Engineer: This site poses a mixed chemical problem. Much of it is greasy, a strand with helices beside it, yet charged and polar residues sit around the grease. A binder has to cover the first without leaving the second unanswered. The target is an unannotated protein from Aquihabitans daechungensis, possibly one domain of it.
Target sequence: MLPKPVQQPPEVWLGGIADSELRRVGRLADGWLPSFVTPDDAAQGWQTVTRIAEEHNREIDPEHFGVLLPYTTGPMSPHLLAGLRARRPDLDDVSILVPSGWDALRTSIEHFISKGASKFVIVPFTEPQSLQEWNDHLGSAAEYLMSLQN
The binder is a nanobody, which can reach the site with three loops, CDR1, CDR2 and CDR3.
Starting binder sequence: QVQLVESGGGLVQAGGSLRLSCAASGSTISIFAMGWYRQAPGKERELVAAITVSGRGLYADSVKGRFTISRDNAKNTVYLQMNSLKPEDTAVYYCNFGLPGGLGLLALGGGYWGKGTPVTVSS

Predicted complex (target, then binder):
């Protein structure tokens, strides 16, 4: 018998919000990372995920409740709005899915935290003129987010 | 589950062309900026091209004028057209969301990297 390394399966994070997707998260996943969700969507989905996990004698680490959160630093572009409307036709105002500006981003993150989310993937929607401006924006975002932790 | 699958790499002579594809599943990419990265042996992964939500292409100086990024939102796919290839372009190429590295709240980012597609440019 060969020596067996200590095996831990790779963490599997899934991101859907449809009922079948949430049930799959509860049965199989180590974490949940939805996108295009409101804080209320996230709270409801997490409740379903944890209930399904319990039904399968599993517990998903509460710190593995994350959100993929896009933001913009200016007015909402028509392309963004059209994509959001196509994805969430159930919402009257899809702009709530993408905070505009640093204050709105902070408020959104705090709202998701109040609903139990603990991890965030922040995705900028800025329209820089060069790759250098893109990288500079990302540096500014990093400094801002670090300041929130103080 | 979110997966990004790179394809289109291979062996090509200097001066040749390749077109890389990045097919996404599990999430739409139409409202995200997307990037192409490369990692040469013994080097750090570097961003070489990005495409904004509005479709504007942005390029590193080393590839500007030779590489063109584009996307087809109906196919949930991003492309990198690489022309006038040089031996220095030899690397494994990866696509990803245009996510910043090093953000404190972004500790979760690893699930969006694919296996990459190797590109070898011979002289």
């Amino acid at each position: 018998m060969l020596p067996k390394p200590v095996q831990q399966p790779p963490e599997v994070w899934l991101g859907g919000i449809a009922d079948s997707e949430l049930r799959r998260v509860g049965r199989l996943a180590d974490g949940w990372l939805p996108s295009f969700v409101t804080p209320d969507d996230a709270a409801q989905g997490w409740q379903t995920v944890t209930r399904i996990a319990e039904e399968h004698n599993r517990e998903i680490d509460p710190e593995h409740f994350g959100v993929l959160l896009p933001y913009t630093t200016g007015p909402m572009s028509p392309h963004l709005l059209a994509g959001l409307r196509a994805r969430r036709p159930d919402l009257d105002d899809v702009s709530i899915l993408v905070p505009s500006g640093w204050d709105a981003l902070r408020t959104s993150i705090e709202h998701f935290i109040s609903k139990g989310a603990s991890k965030f993937v922040i995705v900028p929607f800025t329209e820089p003129q060069s790759l250098q401006e893109w990288n500079d924006h990302l540096g500014s975002a990093a400094e801002y987010l670090m300041s929130l932790q103080n | 589950q979110v997966q990004l699958v790179e394809s289109g790499g291979g062996l090509v002579q200097a001066g040749g062309s390749l077109r890389l594809s990045c097919a996404a599943s599990g999430s739409t990419i139409s409202i995200f900026a997307m990037g192409w990265y490369r990692q040469a042996p013994g080097k750090e992964r570097e961003l070489v091209a990005a495409i904004t939500v509005s479709g504007r292409g942005l390029y590193a100086d080393s590839v500007k004028g030779r590489f063109t990024i584009s996307r087809d939102n109906a196919k949930n796919t991003v492309y990198l057209q690489m022309n006038s290839l040089k031996p220095e372009d030899t690397a494994v190429y990866y696509c990803n969301f245009g996510l910043p590295g090093g953000l404190g709240l972004l500790a979760l980012g690893g699930g969006y990297w694919g296996k990459g597609t190797p590109v070898t440019v011979s002289s």

Analyst: Two things to fix first. Residues are numbered sequentially along each chain as shown, not by an antibody scheme. And every structure and every verdict on binding here comes from computation, not from an experiment.

Engineer: I'm tempted to drop the variant with A33→P in CDR1 and G111→N in CDR3. Would that mean missing a better binder?

Analyst: Yes, keep it; it is predicted to bind far better than the start, and it becomes the best design so far. The model finds no believable placement for the starting binder, so there are no old contacts to compare. In the new one, binder P33 lies against target V123, F125 and W134, while N111 makes no steady contact. Proline's nonpolar ring plausibly suits that greasy patch, but the two mutations come together, so neither earns the credit yet.

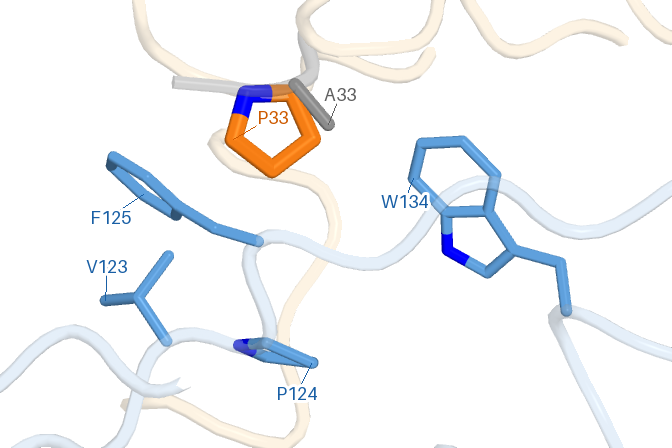
Close-up of A33→P, old side chain gray and new one orange, with target residues V123, P124, F125 and W134 in blue. Here and below, any dashes link polar atoms that lie close in one sampled model; the discussion ignores those that don't recur across predictions.

Engineer: Would you be able to tell me whether L105→R, in CDR3, damages the interface between this binder and the target?

Analyst: No, it likely benefits binding: the variant is predicted to be better, and it replaces the best design so far. L105 rested against target F120. R105 instead pairs backbone to backbone with F120, and its backbone also hydrogen-bonds to target Q149. Both gains belong to the backbone, so the contacts don't show what arginine's charged side chain contributes.

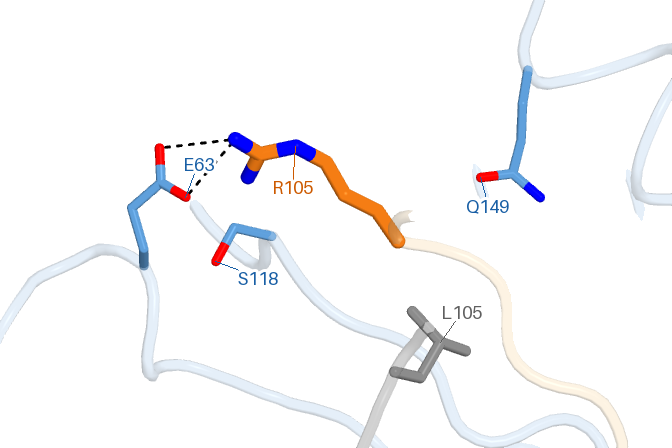
Close-up of L105→R, with the old binder laid onto the new pose and target residues E63, S118 and Q149 drawn.

Engineer: Back to CDR1. Is the P33→S variant a stronger binder?

Analyst: No, it's predicted to be a far weaker binder, and the best design so far keeps P33. The proline touches target V123, F125 and W134; the serine keeps only W134. Nearby, binder S27 loses a hydrogen bond to target R87. A small polar side chain is probably a poor match for this greasy patch. Since this is a single mutation, it does isolate the position: proline is strongly favored over serine here.

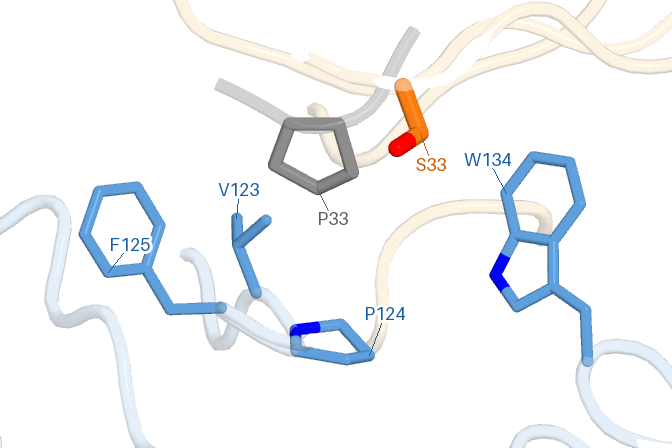
Close-up of P33→S, with target residues V123, P124, F125 and W134 drawn.

Engineer: Consider I31→L with F32→Y, neighbors in CDR1. Do they raise, lower, or preserve binding to the target?

Analyst: They preserve it, by prediction, so the best design so far stands. L31 keeps target F36 and G83 but gives up L80. Y32 keeps F36, L68 and F125 and adds S35 and V123. Elsewhere, the binder's S27 loses its hydrogen bond to target R87. Both replacements remain largely greasy, which may be why the pair is tolerated.

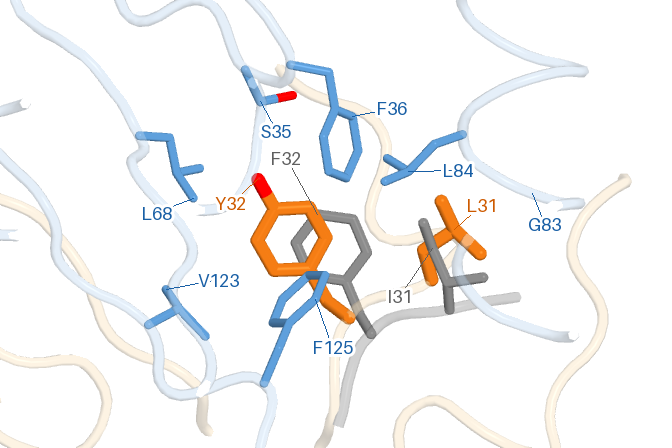
Close-up of I31→L and F32→Y, with target residues S35, F36, L68, G83, L84, V123 and F125 drawn.

Engineer: Would ordering S27→T in CDR1 plus R105→S in CDR3 give me a better binder than I have now?

Analyst: No, a far worse binder, according to the predictions, so neither mutation is carried forward. T27 loses the hydrogen bond to target R87. S105 keeps its backbone pairing with target F120 but loses the backbone bond to Q149. Binder R56 also lets go of the backbone of target E127. The S27 bond vanished in the previous variant without a penalty, so its loss alone doesn't explain this drop, and the pair can't be separated.

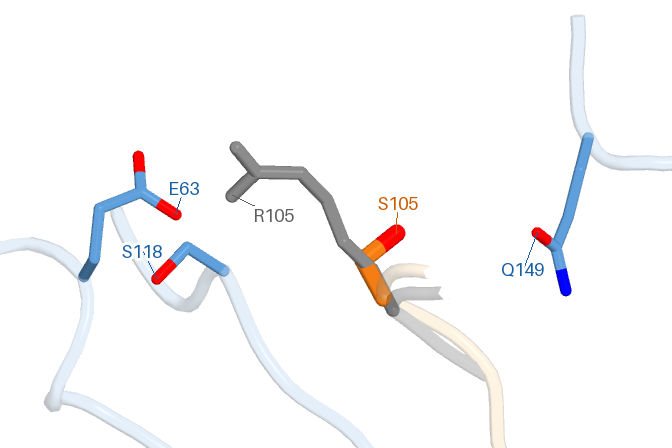
Close-up of R105→S, with target residues E63, S118 and Q149 drawn.

Engineer: I'm tempted to drop L106→Y with A107→V, both in CDR3. Would that mean missing a better binder?

Analyst: No, it is predicted to bind about the same, and the best design so far is unchanged. Y106 still covers target I109, F120, L145, L148 and Q149, though its backbone bond to Q149 goes. V107 keeps its backbone pairing with target F120 and I122 and adds contact with V121. Tyrosine's large aromatic ring probably covers this greasy pocket about as well as leucine does.

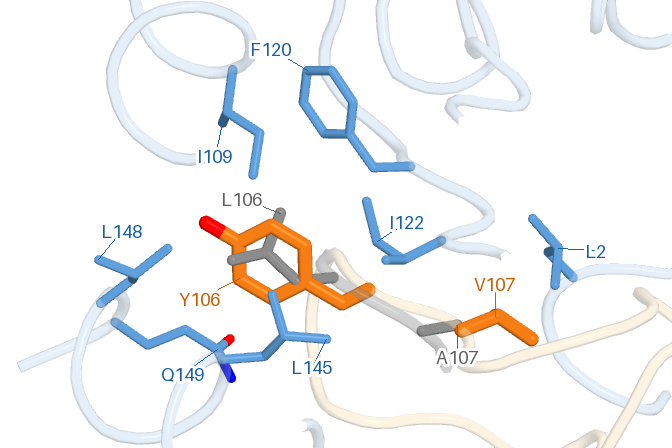
Close-up of L106→Y and A107→V, with target residues L2, I109, F120, I122, L145, L148 and Q149 drawn.

Engineer: Would you be able to tell me whether I31→V in CDR1 and V53→A in CDR2 damage the interface?

Analyst: No, binding likely holds at about the same level, and the best design so far stays. V31 loses target L80 and G83, keeps F36 and picks up F125. A53 still touches F125 but loses its backbone hydrogen bond to target H79. Both side chains shrink yet stay nonpolar, which may be enough at these two positions.

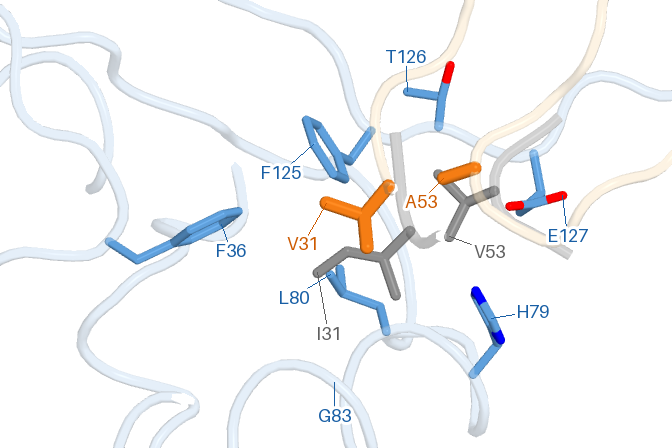
Close-up of I31→V and V53→A, with target residues F36, H79, L80, G83, F125, T126 and E127 drawn.

Engineer: Is the L58→G variant, at the far end of CDR2, a stronger binder?

Analyst: No, it's predicted to be a far weaker binder, so L58 stays. The leucine lies against target P128, S130 and L131. With glycine, the model no longer places this position against the target with any confidence. Glycine has no side chain to cover that patch, which is the likely reason.

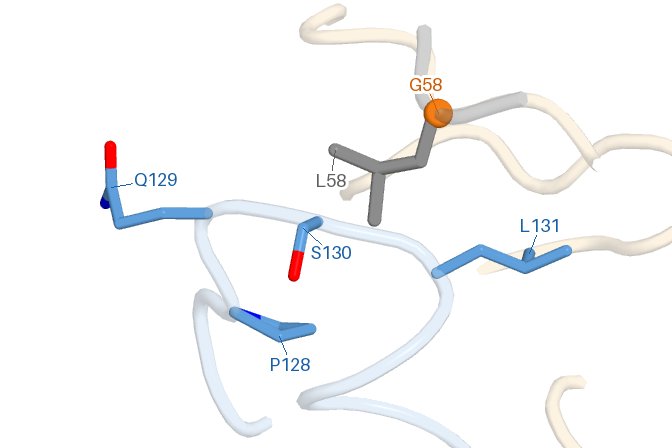
Close-up of L58→G, with target residues P128, Q129, S130 and L131 drawn.

Engineer: Consider T28→D in CDR1 with V53→P in CDR2. Do they raise, lower, or preserve binding to the target?

Analyst: They raise it, by prediction, and this variant becomes the best design so far. T28 was only near target R87; D28 forms a salt bridge with it, as opposite charges should. S30 now hydrogen-bonds to R87 as well, while S27 loses its own bond there. P53 keeps what V53 had, a backbone hydrogen bond to target H79 and contact with F125. The visible gain is therefore at D28, but the pair isn't split, so that remains a hint.

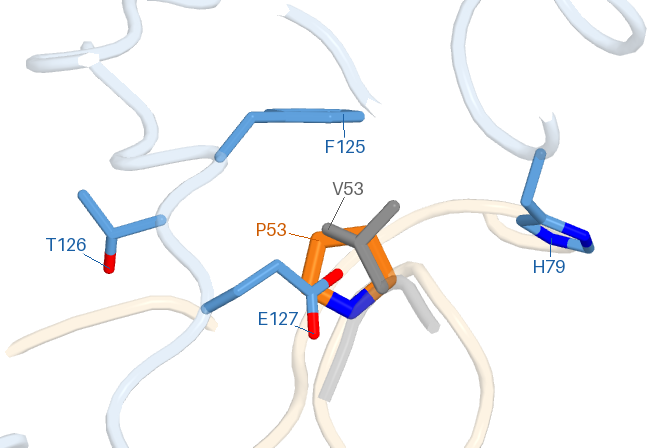
Close-up of V53→P, with target residues H79, F125, T126 and E127 drawn.

Engineer: Would ordering T52→N, in CDR2, give me a better binder than I have now?

Analyst: No, a far worse binder, the model predicts, and T52 is kept. The threonine hydrogen-bonds to target E127 and rests on P128. N52 stays close to both but holds neither firmly. Binder R56 also loses its salt bridge with E127 and moves to the backbone of target Q129. Asparagine is polar too, so polarity alone evidently doesn't suffice; threonine's methyl group may matter against the proline.

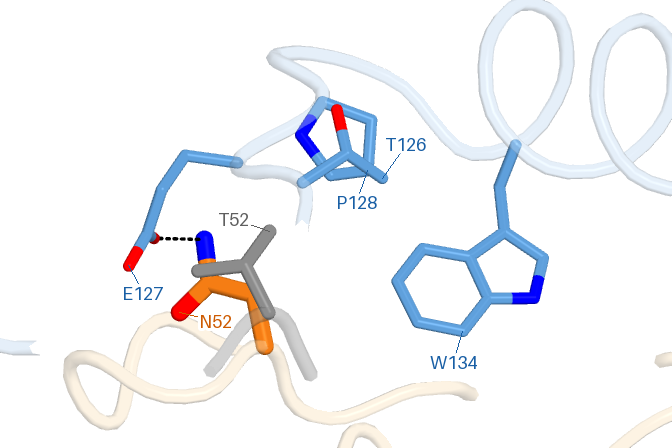
Close-up of T52→N, with target residues T126, E127, P128 and W134 drawn.

Engineer: I'm tempted to drop F97→L, at the start of CDR3. Would that mean missing a better binder?

Analyst: No, drop it; binding is predicted to decline greatly, and the best design so far keeps F97. The phenylalanine sits against target V123, and the leucine has no dependable contact. Leucine is greasy as well, so the likely shortfall is the size or aromatic face of the lost ring.

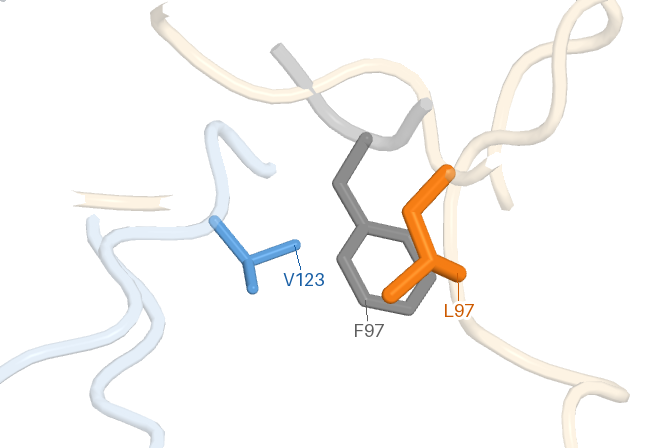
Close-up of F97→L, with target residue V123 drawn.

Engineer: Would you be able to tell me whether F32→Y in CDR1 plus S54→Y in CDR2 damages the interface?

Analyst: Yes, binding likely suffers, and by a large margin, so both are left out. Y32 keeps all of F32's partners: target F36, L68, V123 and F125. S54, by contrast, bonds to target E127 through both backbone and side chain, and Y54 loses both bonds, taking one to S77 instead. R56 also loses the backbone of E127. Tyrosine's bulk at 54 is the likelier problem, though this pair alone doesn't prove it.

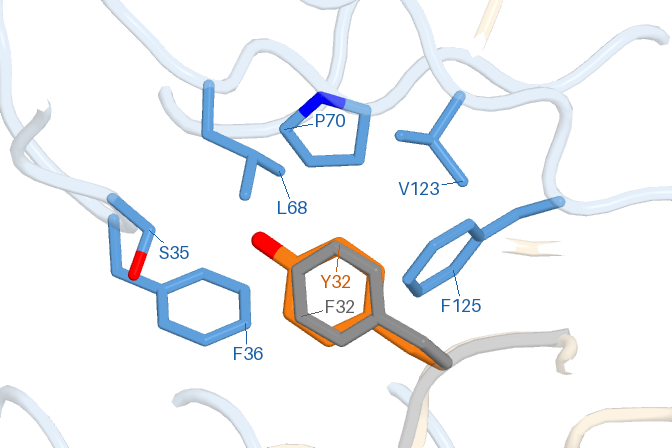
Close-up of F32→Y, with target residues S35, F36, L68, P70, V123 and F125 drawn.

Engineer: Is the variant with S54→R in CDR2 and G109→L in CDR3 a stronger binder?

Analyst: No, it's predicted to be a far weaker binder, and the best design so far is unchanged. R54 keeps the backbone bond to target E127 but loses the side-chain one. L109 loses G109's backbone pairing with target I122, and R105 loses its pairing with F120. Leucine's added side chain may not fit where glycine sits against the strand, but the shares of blame can't be divided.

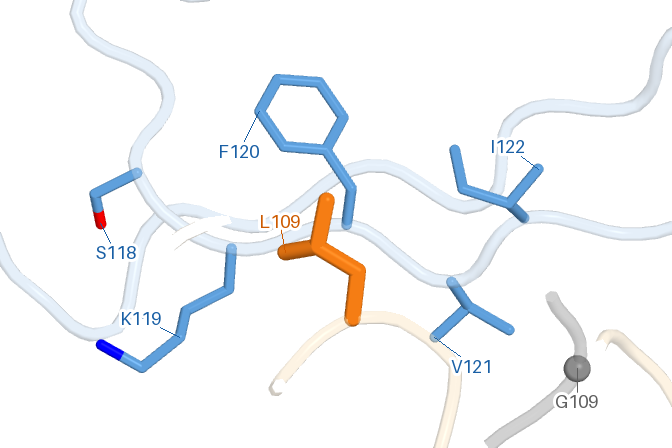
Close-up of G109→L, with the old binder laid onto the new pose and target residues S118, K119, F120, V121 and I122 drawn.

Engineer: Consider S54→H on its own. Does it raise, lower, or preserve binding to the target?

Analyst: It lowers it, by a large predicted margin, so S54 stays. This is puzzling at first, because H54 keeps both bonds to target E127 and adds contacts with S77 and H79. The losses are next door: T52 leaves target P128, and R56 lets go of the backbone of E127. A bulkier side chain may be disturbing its neighbors, although the contacts don't fully explain so large a drop.

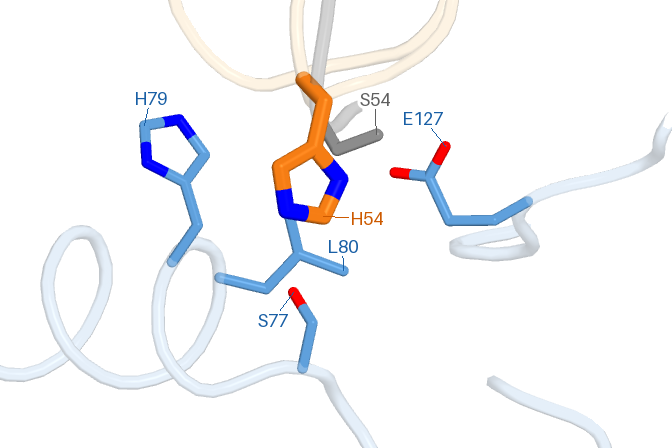
Close-up of S54→H, with target residues S77, H79, L80 and E127 drawn.

Engineer: Would ordering S30→D, in CDR1, give me a better binder than I have now?

Analyst: No, an equivalent binder, by prediction, so the best design so far keeps S30. The serine hydrogen-bonds to target R87; D30 makes a salt bridge with it, plus a backbone bond to H79. D28 already supplies a negative charge to R87, so a second one may add little.

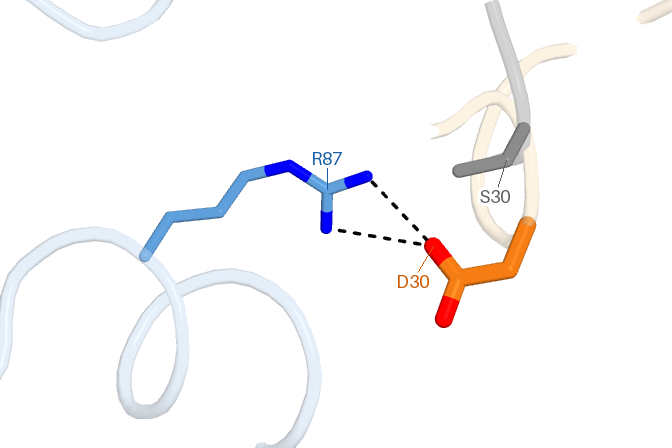
Close-up of S30→D, with target residue R87 drawn.

Engineer: I'm tempted to drop S30→Y, at the same position. Would that mean missing a better binder?

Analyst: No, drop it; binding is predicted to decline plainly, and S30 remains. Y30 only skirts target G83, A86 and R87, without the serine's hydrogen bond to R87, and neighboring I31 loses R87 too. The large, uncharged ring is probably a poor fit beside an arginine that serine and aspartate can both engage.

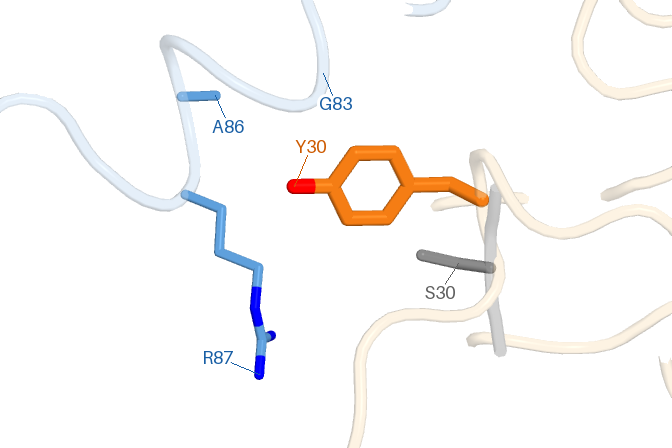
Close-up of S30→Y, with target residues G83, A86 and R87 drawn.

Engineer: Would you be able to tell me whether F32→L, also in CDR1, damages the interface?

Analyst: Yes, binding likely suffers; the variant is predicted to be worse, so F32 stays. The phenylalanine reaches target F36, L68, V123 and F125, while L32 keeps only L68 and F125. Leucine is greasy but smaller and not aromatic, which probably leaves part of the patch uncovered.

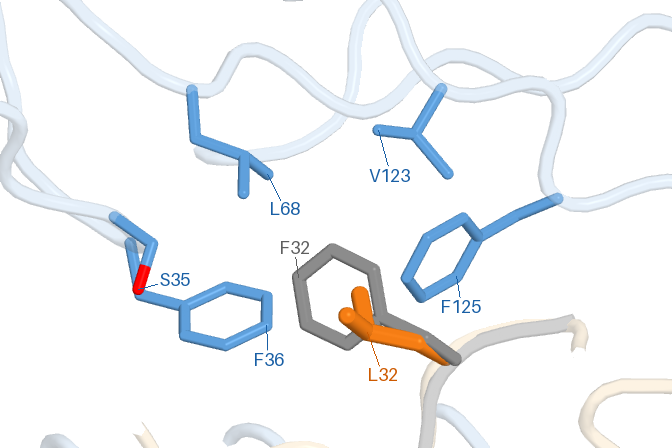
Close-up of F32→L, with target residues S35, F36, L68, V123 and F125 drawn.

Engineer: Is the variant with G98→L and R105→A, both in CDR3, a stronger binder?

Analyst: No, it's predicted to be a far weaker binder, and neither mutation is adopted. L98 does gain target W134 and L138, but A105 loses the backbone pairing with F120. The whole binder also shifts: I31 leaves target G83 and R87, and F32 leaves F36. Added grease at 98 evidently doesn't make up for that, and the two mutations can't be judged separately.

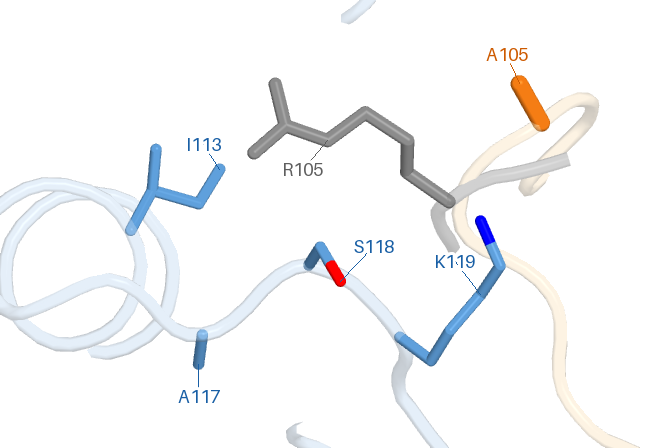
Close-up of R105→A, with target residues I113, A117, S118 and K119 drawn.

Engineer: Which design is the best overall, then?

Analyst: The one carrying T28→D, A33→P, V53→P, L105→R and G111→N. It is predicted to bind far better than the start.
Best design sequence: QVQLVESGGGLVQAGGSLRLSCAASGSDISIFPMGWYRQAPGKERELVAAITPSGRGLYADSVKGRFTISRDNAKNTVYLQMNSLKPEDTAVYYCNFGLPGGLGRLALGGNYWGKGTPVTVSS

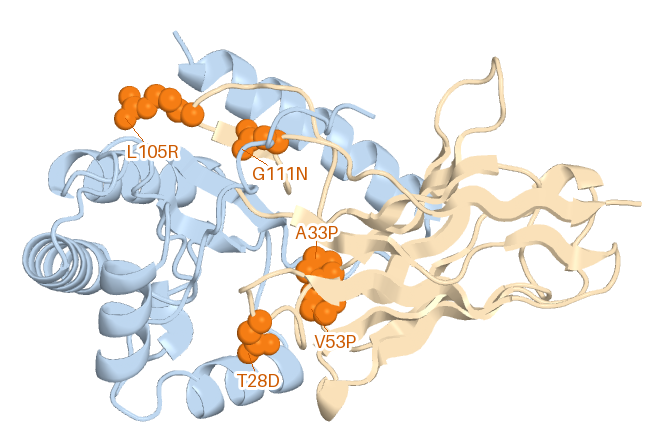
The whole final complex, target pale blue and binder pale orange, with the side chains that differ from the start as orange spheres.

Engineer: So what does this target want from a binder?

Analyst: In CDR1, the predictions favor grease with a polar edge. Position 33 wants proline, not serine, against target V123, F125 and W134. Position 32 wants a large aromatic: leucine is worse, and tyrosine keeps the contacts, though it was tried only in pairs. Position 31 seems to tolerate other aliphatic side chains. Toward target R87, an acid at 28 looks helpful, though it arrived with P53, and 30 should stay small and polar or acidic, not a bulky tyrosine.

In CDR2, target E127 and P128 call for precise, compact side chains. Keep threonine at 52 and serine at 54, where histidine alone is far worse and larger residues fail in pairs. Keep a leucine at 58, not glycine. R56 was never varied, but its salt bridge with E127 looks worth protecting.

In CDR3, backbone pairing of 105, 107 and 109 with target F120 and I122 holds the loop along the strand. Arginine is favored over leucine at 105; serine and alanine appear only in pairs that do far worse. Glycine at 109 looks safest, with the same doubt. Position 97 wants phenylalanine, and 106 a large greasy or aromatic side chain. Above all, avoid trading a side chain that fits for one that is merely bigger, or merely similar in polarity.